# Supplementary Note: Sequential Mutation of a Minibinder Against a Flagellar Protein from Candidatus Marinimicrobia

Target, flagellar protein (possibly one domain of it): MDQVRSVPRTGSPGAVTDTRPASDVTPFSEILGNKIKESDGLKFSAHAVRRLDDRGIMLSQNELSRLESGVQKMVDKGAQSSLLLMDDNAYIVSVKNRTVITAMDMQAARENVFTNIDSVAFL

Starting binder, a 94-residue minibinder: SSYGHPAYLRLVYEGPLMRIELEADLREGPVLVVRWNFDPDVSVEEALRVLERLGRRILRRTRVSRRRMREFLEISKVVIRRNIEELRRRRRQQ

None of the binders described here was made or assayed; the structures are computed models, and every effect on binding is a prediction.

## 1. Ile75Phe, Val78Leu and Arg82Ala

A change was made to the starting design, the first incumbent: Ile75Phe, Val78Leu and Arg82Ala, all in the binder's second helix. The predicted outcome for binding was a large improvement, and all three mutations were carried forward. Ile75 had touched target Leu83 and Arg110; Phe75 also reached Leu85, Met106, Ala109 and Phe114. Leu78 gained Phe114, where Val78 had only grazed Arg110. Ala82 kept Phe114 but gave up Val113. The larger nonpolar surface at 75 and 78 probably helped, although the three contributions cannot be separated.

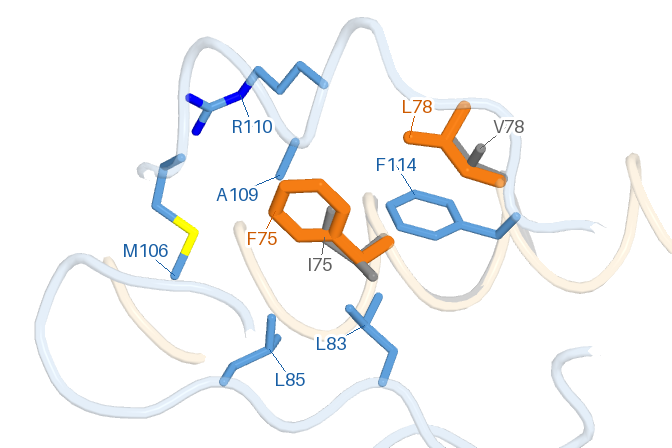
Ile75Phe and Val78Leu near target Leu83, Leu85, Met106, Ala109, Arg110 and Phe114, with the old side chains in gray, the new in orange and the target's residues in blue. The close-ups each come from a single predicted structure, whose polar contacts are dashed; the text follows the consensus of the predictions, so the two can differ.

## 2. Arg68Asn

Given Arg68Asn, in the second helix, the candidate was expected to equal the incumbent in binding the target, so Arg68 stayed. Arg68 had formed a salt bridge with target Asp87. The shorter, uncharged Asn68 lost it and rested against Phe122 instead. Elsewhere, binder Glu71 gained a salt bridge with target Arg110, which may have offset the loss.

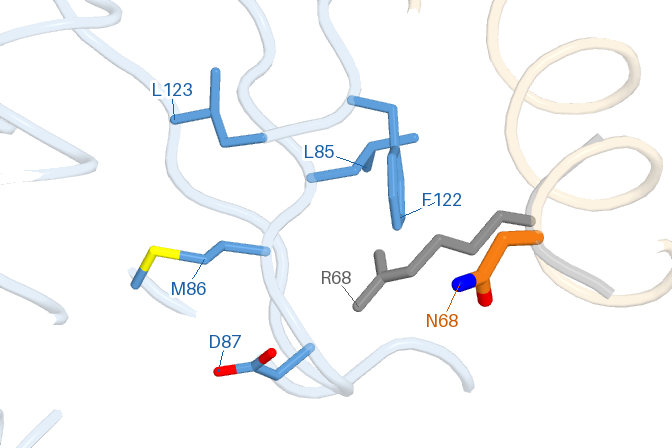
Arg68Asn beside target Leu85, Met86, Asp87, Phe122 and Leu123.

## 3. Glu74Arg

With Glu74Arg installed in the second helix, the binder was predicted to prove inferior to the incumbent, and the mutation was dropped. Glu74 had paired with target Arg110 through a salt bridge. Arg74 still touched Arg110, but now set one positive charge near another. That reversal from attraction to repulsion is the likely reason for the decline. A backbone hydrogen bond between binder Ala7 and target Phe122 also disappeared.

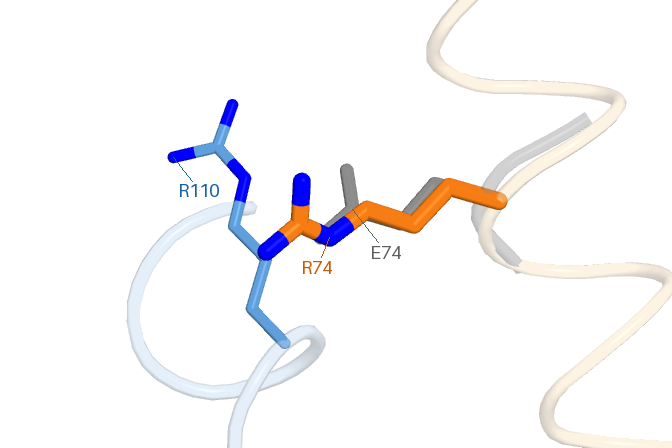
Glu74Arg facing target Arg110.

## 4. Tyr3Ile, Arg68Asn and Phe75Trp

The combined Tyr3Ile, Arg68Asn and Phe75Trp substitution was predicted to reduce affinity for the target, and the incumbent stood. Residue 3, in the N-terminal loop, had no steady target contact before or after. Asn68 again exchanged the Asp87 salt bridge for contact with Phe122. Trp75 kept most of Phe75's neighbors and added Ala90, Met104 and Asp105, but lost Arg110. Glu74 also lost its salt bridge with Arg110, and Leu78 its contact with Phe114. Since Arg68Asn alone had been predicted neutral, the decline probably involved one of the other mutations or the combination.

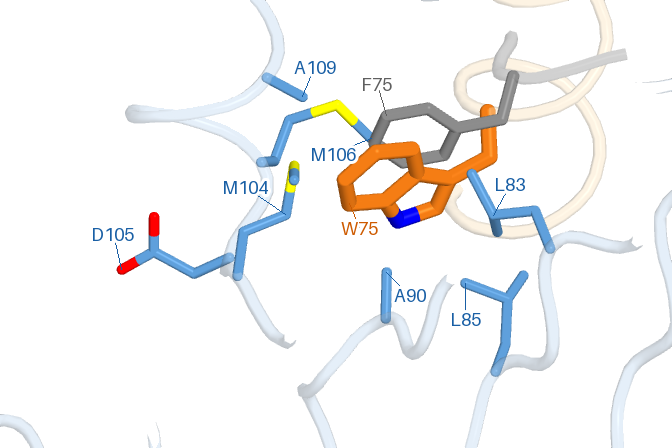
Phe75Trp among target Leu83, Leu85, Ala90, Met104, Asp105, Met106 and Ala109.

## 5. Tyr3Ile

Introducing Tyr3Ile into the incumbent's N-terminal loop gave no predicted shift in binding, and Tyr3 was retained. Neither side chain held a steady contact with the target, which fits the neutral result. It also directs suspicion for the previous candidate's decline toward Phe75Trp, though an effect of the combination remains possible.

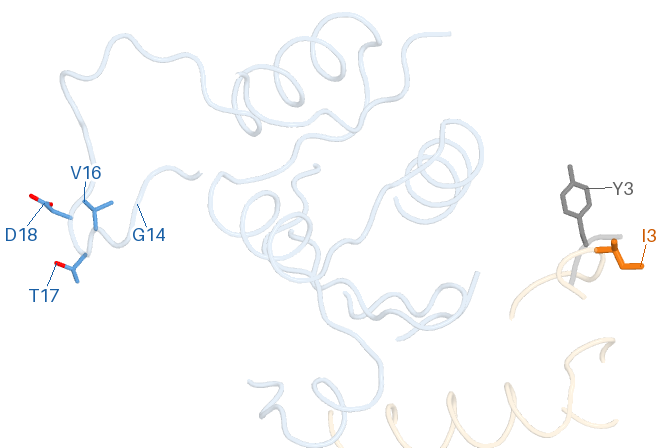
Tyr3Ile, with target Gly14, Val16, Thr17 and Asp18 the residues drawn nearby.

## 6. Glu23Lys, Glu74Gly and Leu78Phe

A change was made to the binder: Glu23Lys in the second strand, with Glu74Gly and Leu78Phe in the second helix. The predicted outcome for binding was a large decline, and none was kept. In the incumbent, Glu23 formed a salt bridge with target Lys77, Glu74 formed one with Arg110, and Leu78 touched Phe114. The model placed the altered binder without confidence, so its new contacts cannot be read. Lys23 would bring like charge toward Lys77, and Gly74 has no charge to offer Arg110; either may have contributed, but the three effects are inseparable.

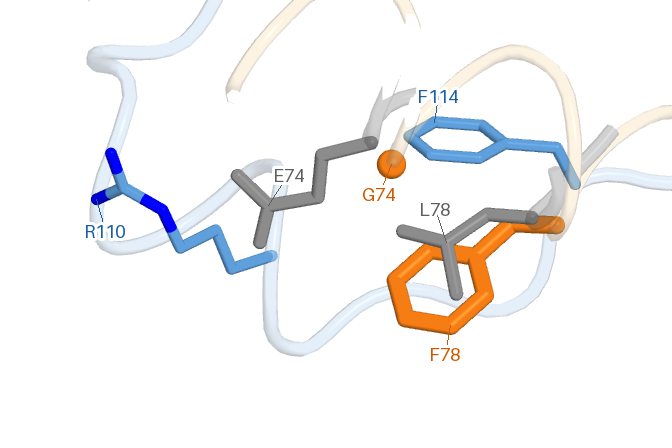
Leu78Phe and Glu74Gly near target Arg110 and Phe114.

## 7. Val79Leu

Given Val79Leu, in the second helix, the candidate was expected to fall short of the incumbent in binding the target. Val79 was kept. It had nestled against target Phe114, Ile117 and Val120; Leu79 held Ile117 but exchanged the other two for Asp118 and Ser119. Binder Leu78 lost Phe114 as well. The longer side chain probably suited this site less well, even though binder Arg10 gained a hydrogen bond to the backbone of target Gly78.

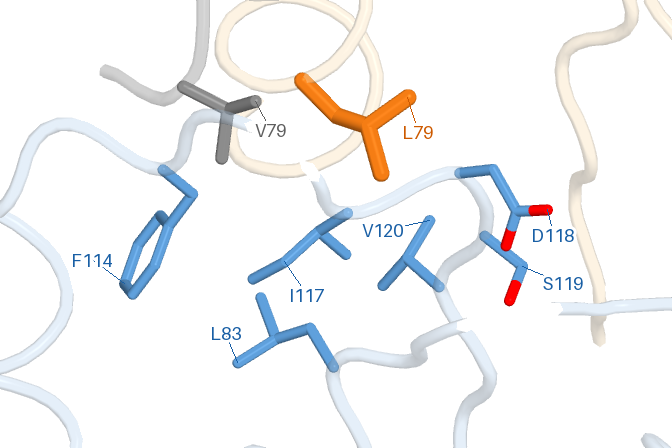
Val79Leu near target Leu83, Phe114, Ile117, Asp118, Ser119 and Val120.

## 8. Val79Met

With Val79Met installed at the same helix position, the binder was predicted to prove inferior, and Val79 stayed once more. Met79 preserved all three of valine's contacts, with Phe114, Ile117 and Val120, and added Asp118 and Ser119. The contact list therefore does not explain the decline. The extra length of methionine may carry a cost that such a list does not show.

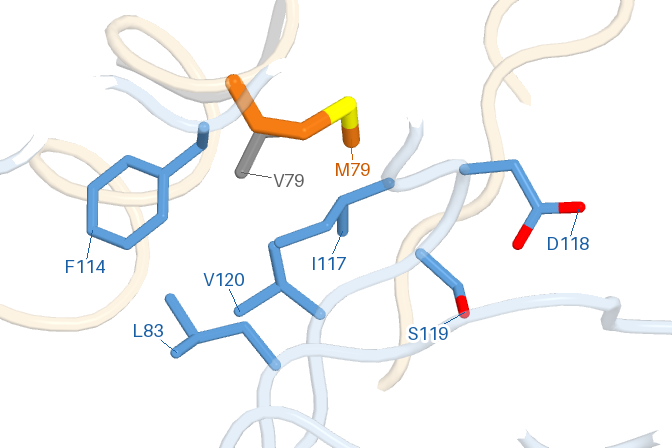
Val79Met near target Leu83, Phe114, Ile117, Asp118, Ser119 and Val120.

## 9. Arg53Glu

The Arg53Glu substitution, in the binder's first helix, was predicted to enhance affinity for the target, and it was carried forward. Neither Arg53 nor Glu53 had a steady target contact, so direct contact does not explain the gain. Elsewhere, binder Tyr8 gained contact with target Lys73, Arg10 with Gly78, and Glu71 a salt bridge with Arg110. Whether the charge reversal caused these shifts is unclear.

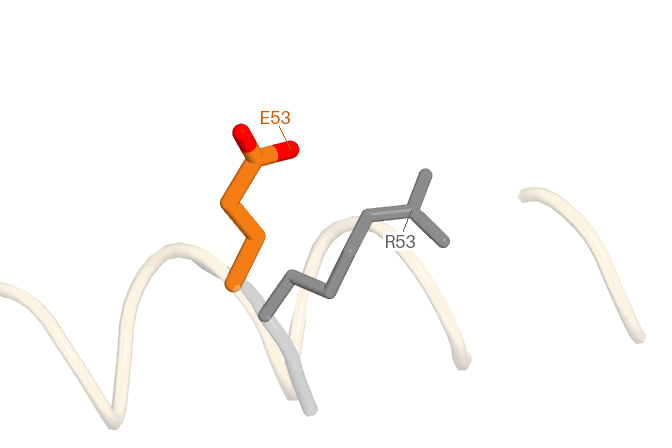
Arg53Glu in the first helix, where no target residue is close enough to be drawn.

## 10. Ala82Ser

Introducing Ala82Ser into the second helix gave no predicted shift in binding, and Ala82 was retained. Both residues lay against target Phe114. Serine adds a hydroxyl group but little bulk, consistent with the neutral result. In the N-terminal segment, binder His5 and Pro6 gained contacts with Lys73 and Phe122, while Tyr8 lost Lys73 and Ala121.

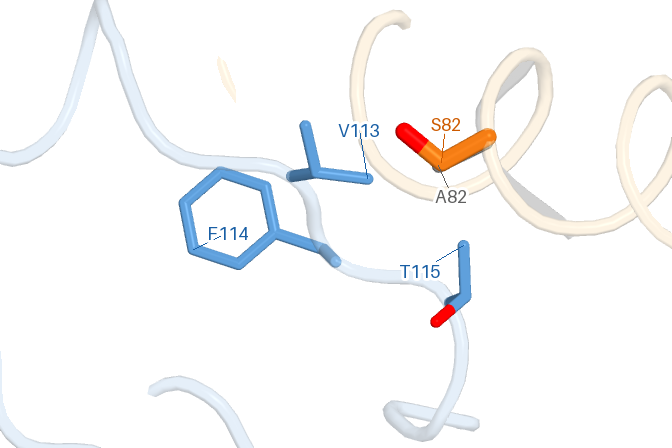
Ala82Ser near target Val113, Phe114 and Thr115.

## 11. Glu71Leu

A change was made to the binder: Glu71Leu, in the second helix. The predicted outcome for binding was no change, and Glu71 remained. Its salt bridge with target Arg110 gave way to contact between Leu71 and Met106. A nonpolar contact may have compensated for the lost charge pair, and Glu74 still approached Arg110.

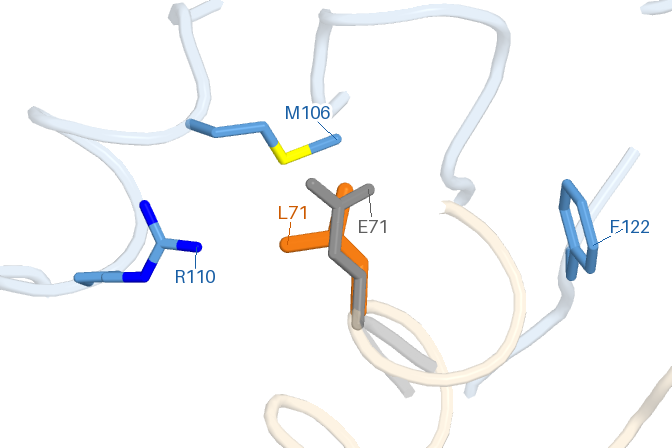
Glu71Leu near target Met106, Arg110 and Phe122.

## 12. Val79Tyr

Given Val79Tyr, the candidate was expected to fall far short of the incumbent in binding the target, and the mutation was rejected. Tyr79 kept Phe114 and Ile117 and gained Leu83, but lost Val120. Its neighbors moved too: binder Phe75 and Ala82 both lost Phe114. The large aromatic side chain probably crowded this part of the interface.

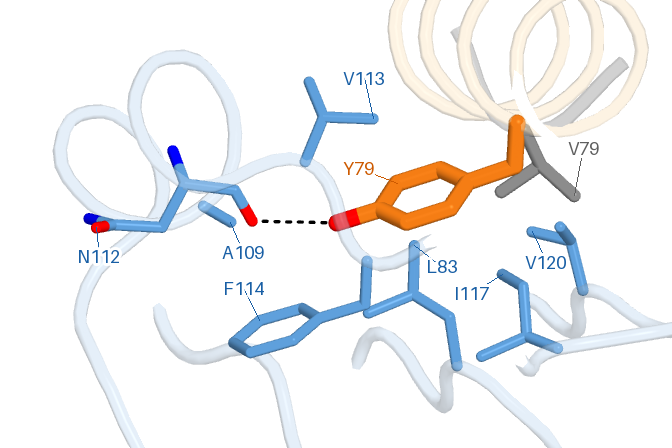
Val79Tyr near target Leu83, Ala109, Asn112, Val113, Phe114, Ile117 and Val120.

## 13. Val79Phe

With Val79Phe installed, the binder was predicted to prove inferior to the incumbent, so valine held the position. Phe79 kept Ile117 and Val120 and reached Asp118 and Ser119, but lost Phe114. Binder Asn83 also lost its hydrogen bond to the backbone of target Ile117. As with the other replacements here, excess size is the simplest inference.

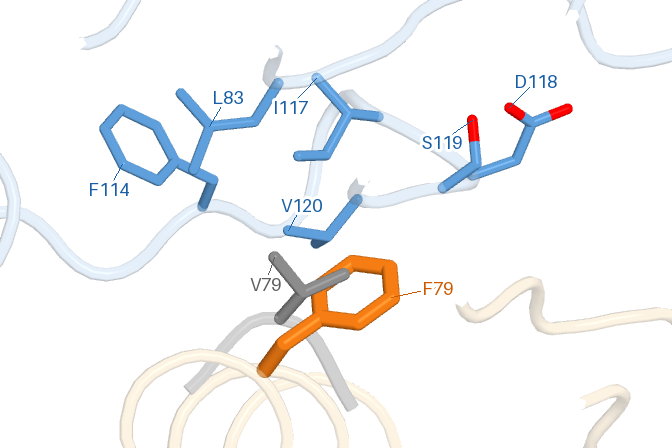
Val79Phe near target Leu83, Phe114, Ile117, Asp118, Ser119 and Val120.

## 14. Pro6Trp, Phe75Ala and Glu86Tyr

The combined Pro6Trp, Phe75Ala and Glu86Tyr substitution was predicted to reduce affinity for the target, and the incumbent was unchanged. In the N-terminal loop, Pro6 had rested on target Lys73, whereas Trp6 made only slight contacts. In the second helix, Ala75 lost nearly all of Phe75's broad nonpolar contact, and Tyr86 lost Glu86's faint touches on Thr115 and Asn116. The shrinkage at 75 is a plausible cause, but the mutations were not tested separately.

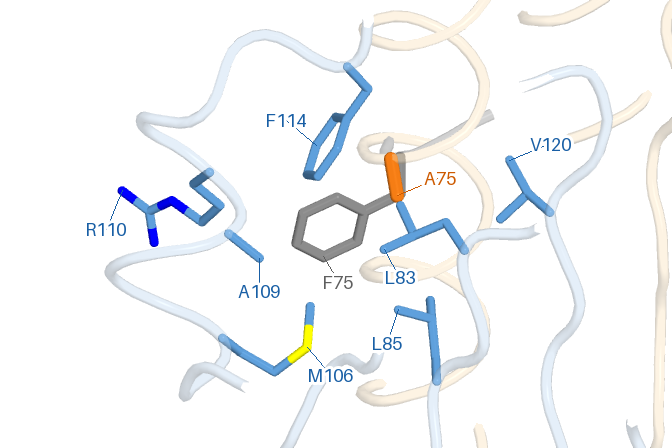
Phe75Ala near target Leu83, Leu85, Met106, Ala109, Arg110, Phe114 and Val120.

## 15. His5Val

Introducing His5Val into the N-terminal loop gave a predicted improvement in binding, and Val5 was carried forward. His5 had no steady target contact in the incumbent, whereas Val5 lay against Lys73 and Leu123. Neighboring Pro6 gained Phe122. A nonpolar side chain probably suits Leu123 better, and the gain came despite loss of the salt bridge between binder Arg68 and target Asp87.

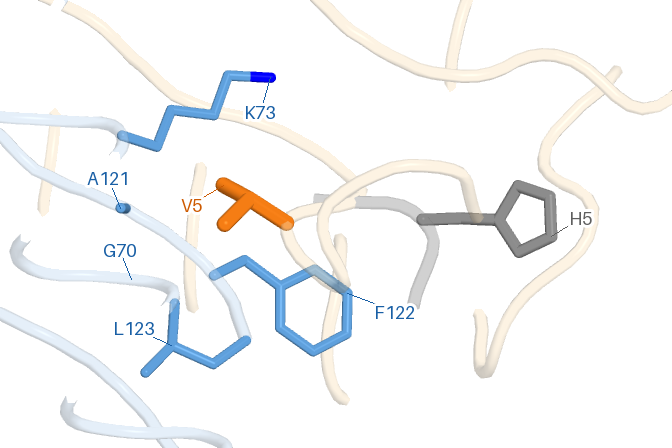
His5Val near target Gly70, Lys73, Ala121, Phe122 and Leu123.

## 16. Glu71Ile

A change was made to the binder: Glu71Ile, in the second helix. The predicted outcome for binding was no change, and Glu71 was retained. Ile71 replaced the salt bridge with target Arg110 by contact with Met106, the same exchange seen with leucine. Charge pairing and nonpolar contact again appeared interchangeable here.

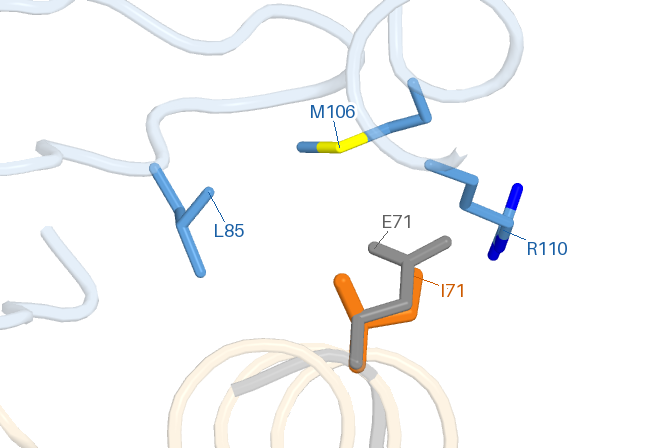
Glu71Ile near target Leu85, Met106 and Arg110.

## 17. Leu26Ala, Val31Pro and Glu71Ile

Given Leu26Ala and Val31Pro, both in loops, together with Glu71Ile, the candidate was expected to equal the incumbent in binding the target. None was adopted. Residues 26 and 31 had no steady target contact before or after. Ile71 this time met Phe122 rather than Met106. Leu78 gained Arg110 and Phe114, while Ala7, Val64 and Met69 lost Phe122, a mixed exchange consistent with little net effect.

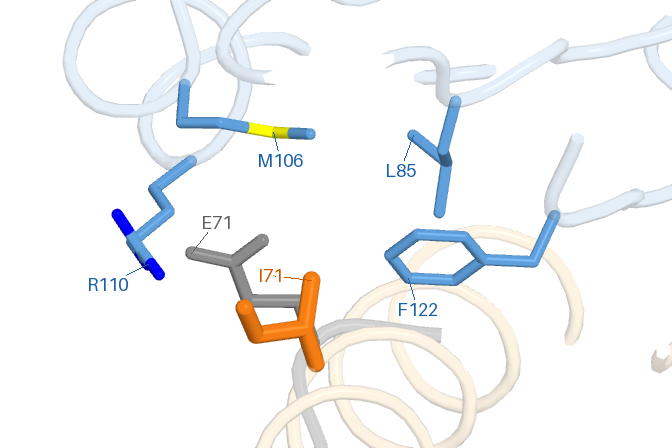
Glu71Ile near target Leu85, Met106, Arg110 and Phe122.

## 18. Val64Phe

With Val64Phe installed in the loop before the second helix, the binder was predicted to prove equivalent to the incumbent, and Val64 stayed. Both side chains contacted target Phe122, while binder Ala7 lost its own contact there. The added aromatic bulk apparently brought no net benefit.

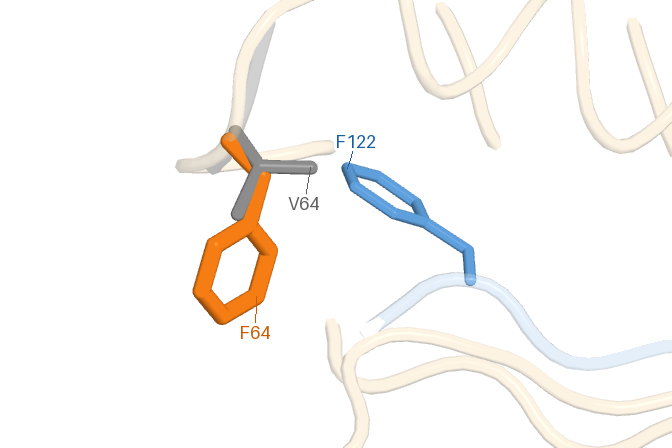
Val64Phe beside target Phe122.

## Final design and what the target favors

The overall best was the candidate from trial 15, carrying His5Val, Arg53Glu, Ile75Phe, Val78Leu and Arg82Ala. It was predicted to bind far better than the starting design.

Final binder: SSYGVPAYLRLVYEGPLMRIELEADLREGPVLVVRWNFDPDVSVEEALRVLEELGRRILRRTRVSRRRMREFLEFSKLVIRANIEELRRRRRQQ

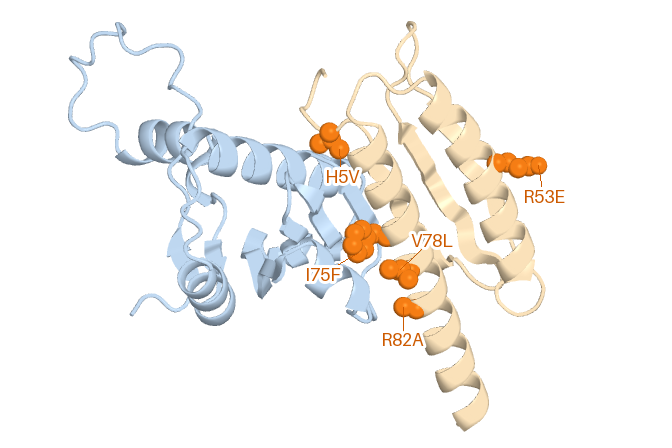
The whole final complex, with the target in pale blue, the binder in pale orange and the side chains that differ from the start as orange spheres.

The predictions favor a second helix that presents nonpolar side chains to the target. Phe75 spans Leu83, Leu85, Met106, Ala109 and Phe114; Trp and Ala there appeared only in losing combinations, so the case against them is suggestive. Position 79 calls for compact Val: Leu, Met, Phe and Tyr were all predicted worse. Position 82 tolerates small Ala or Ser.

Negative charge at 74 suits target Arg110, and Arg there is best avoided. Position 71 accepts Glu, Leu or Ile. Glu23 pairs with target Lys77, though its replacement was never isolated. Position 68 tolerated the loss of Arg's charge.

At the N-terminal edge, Val5 is favored over His beside Lys73 and Leu123. Next to it, the first strand, residues 7 to 11, pairs through its backbone with target residues 118 to 122, an arrangement worth preserving. Glu53 is also favored, for reasons the contacts do not reveal.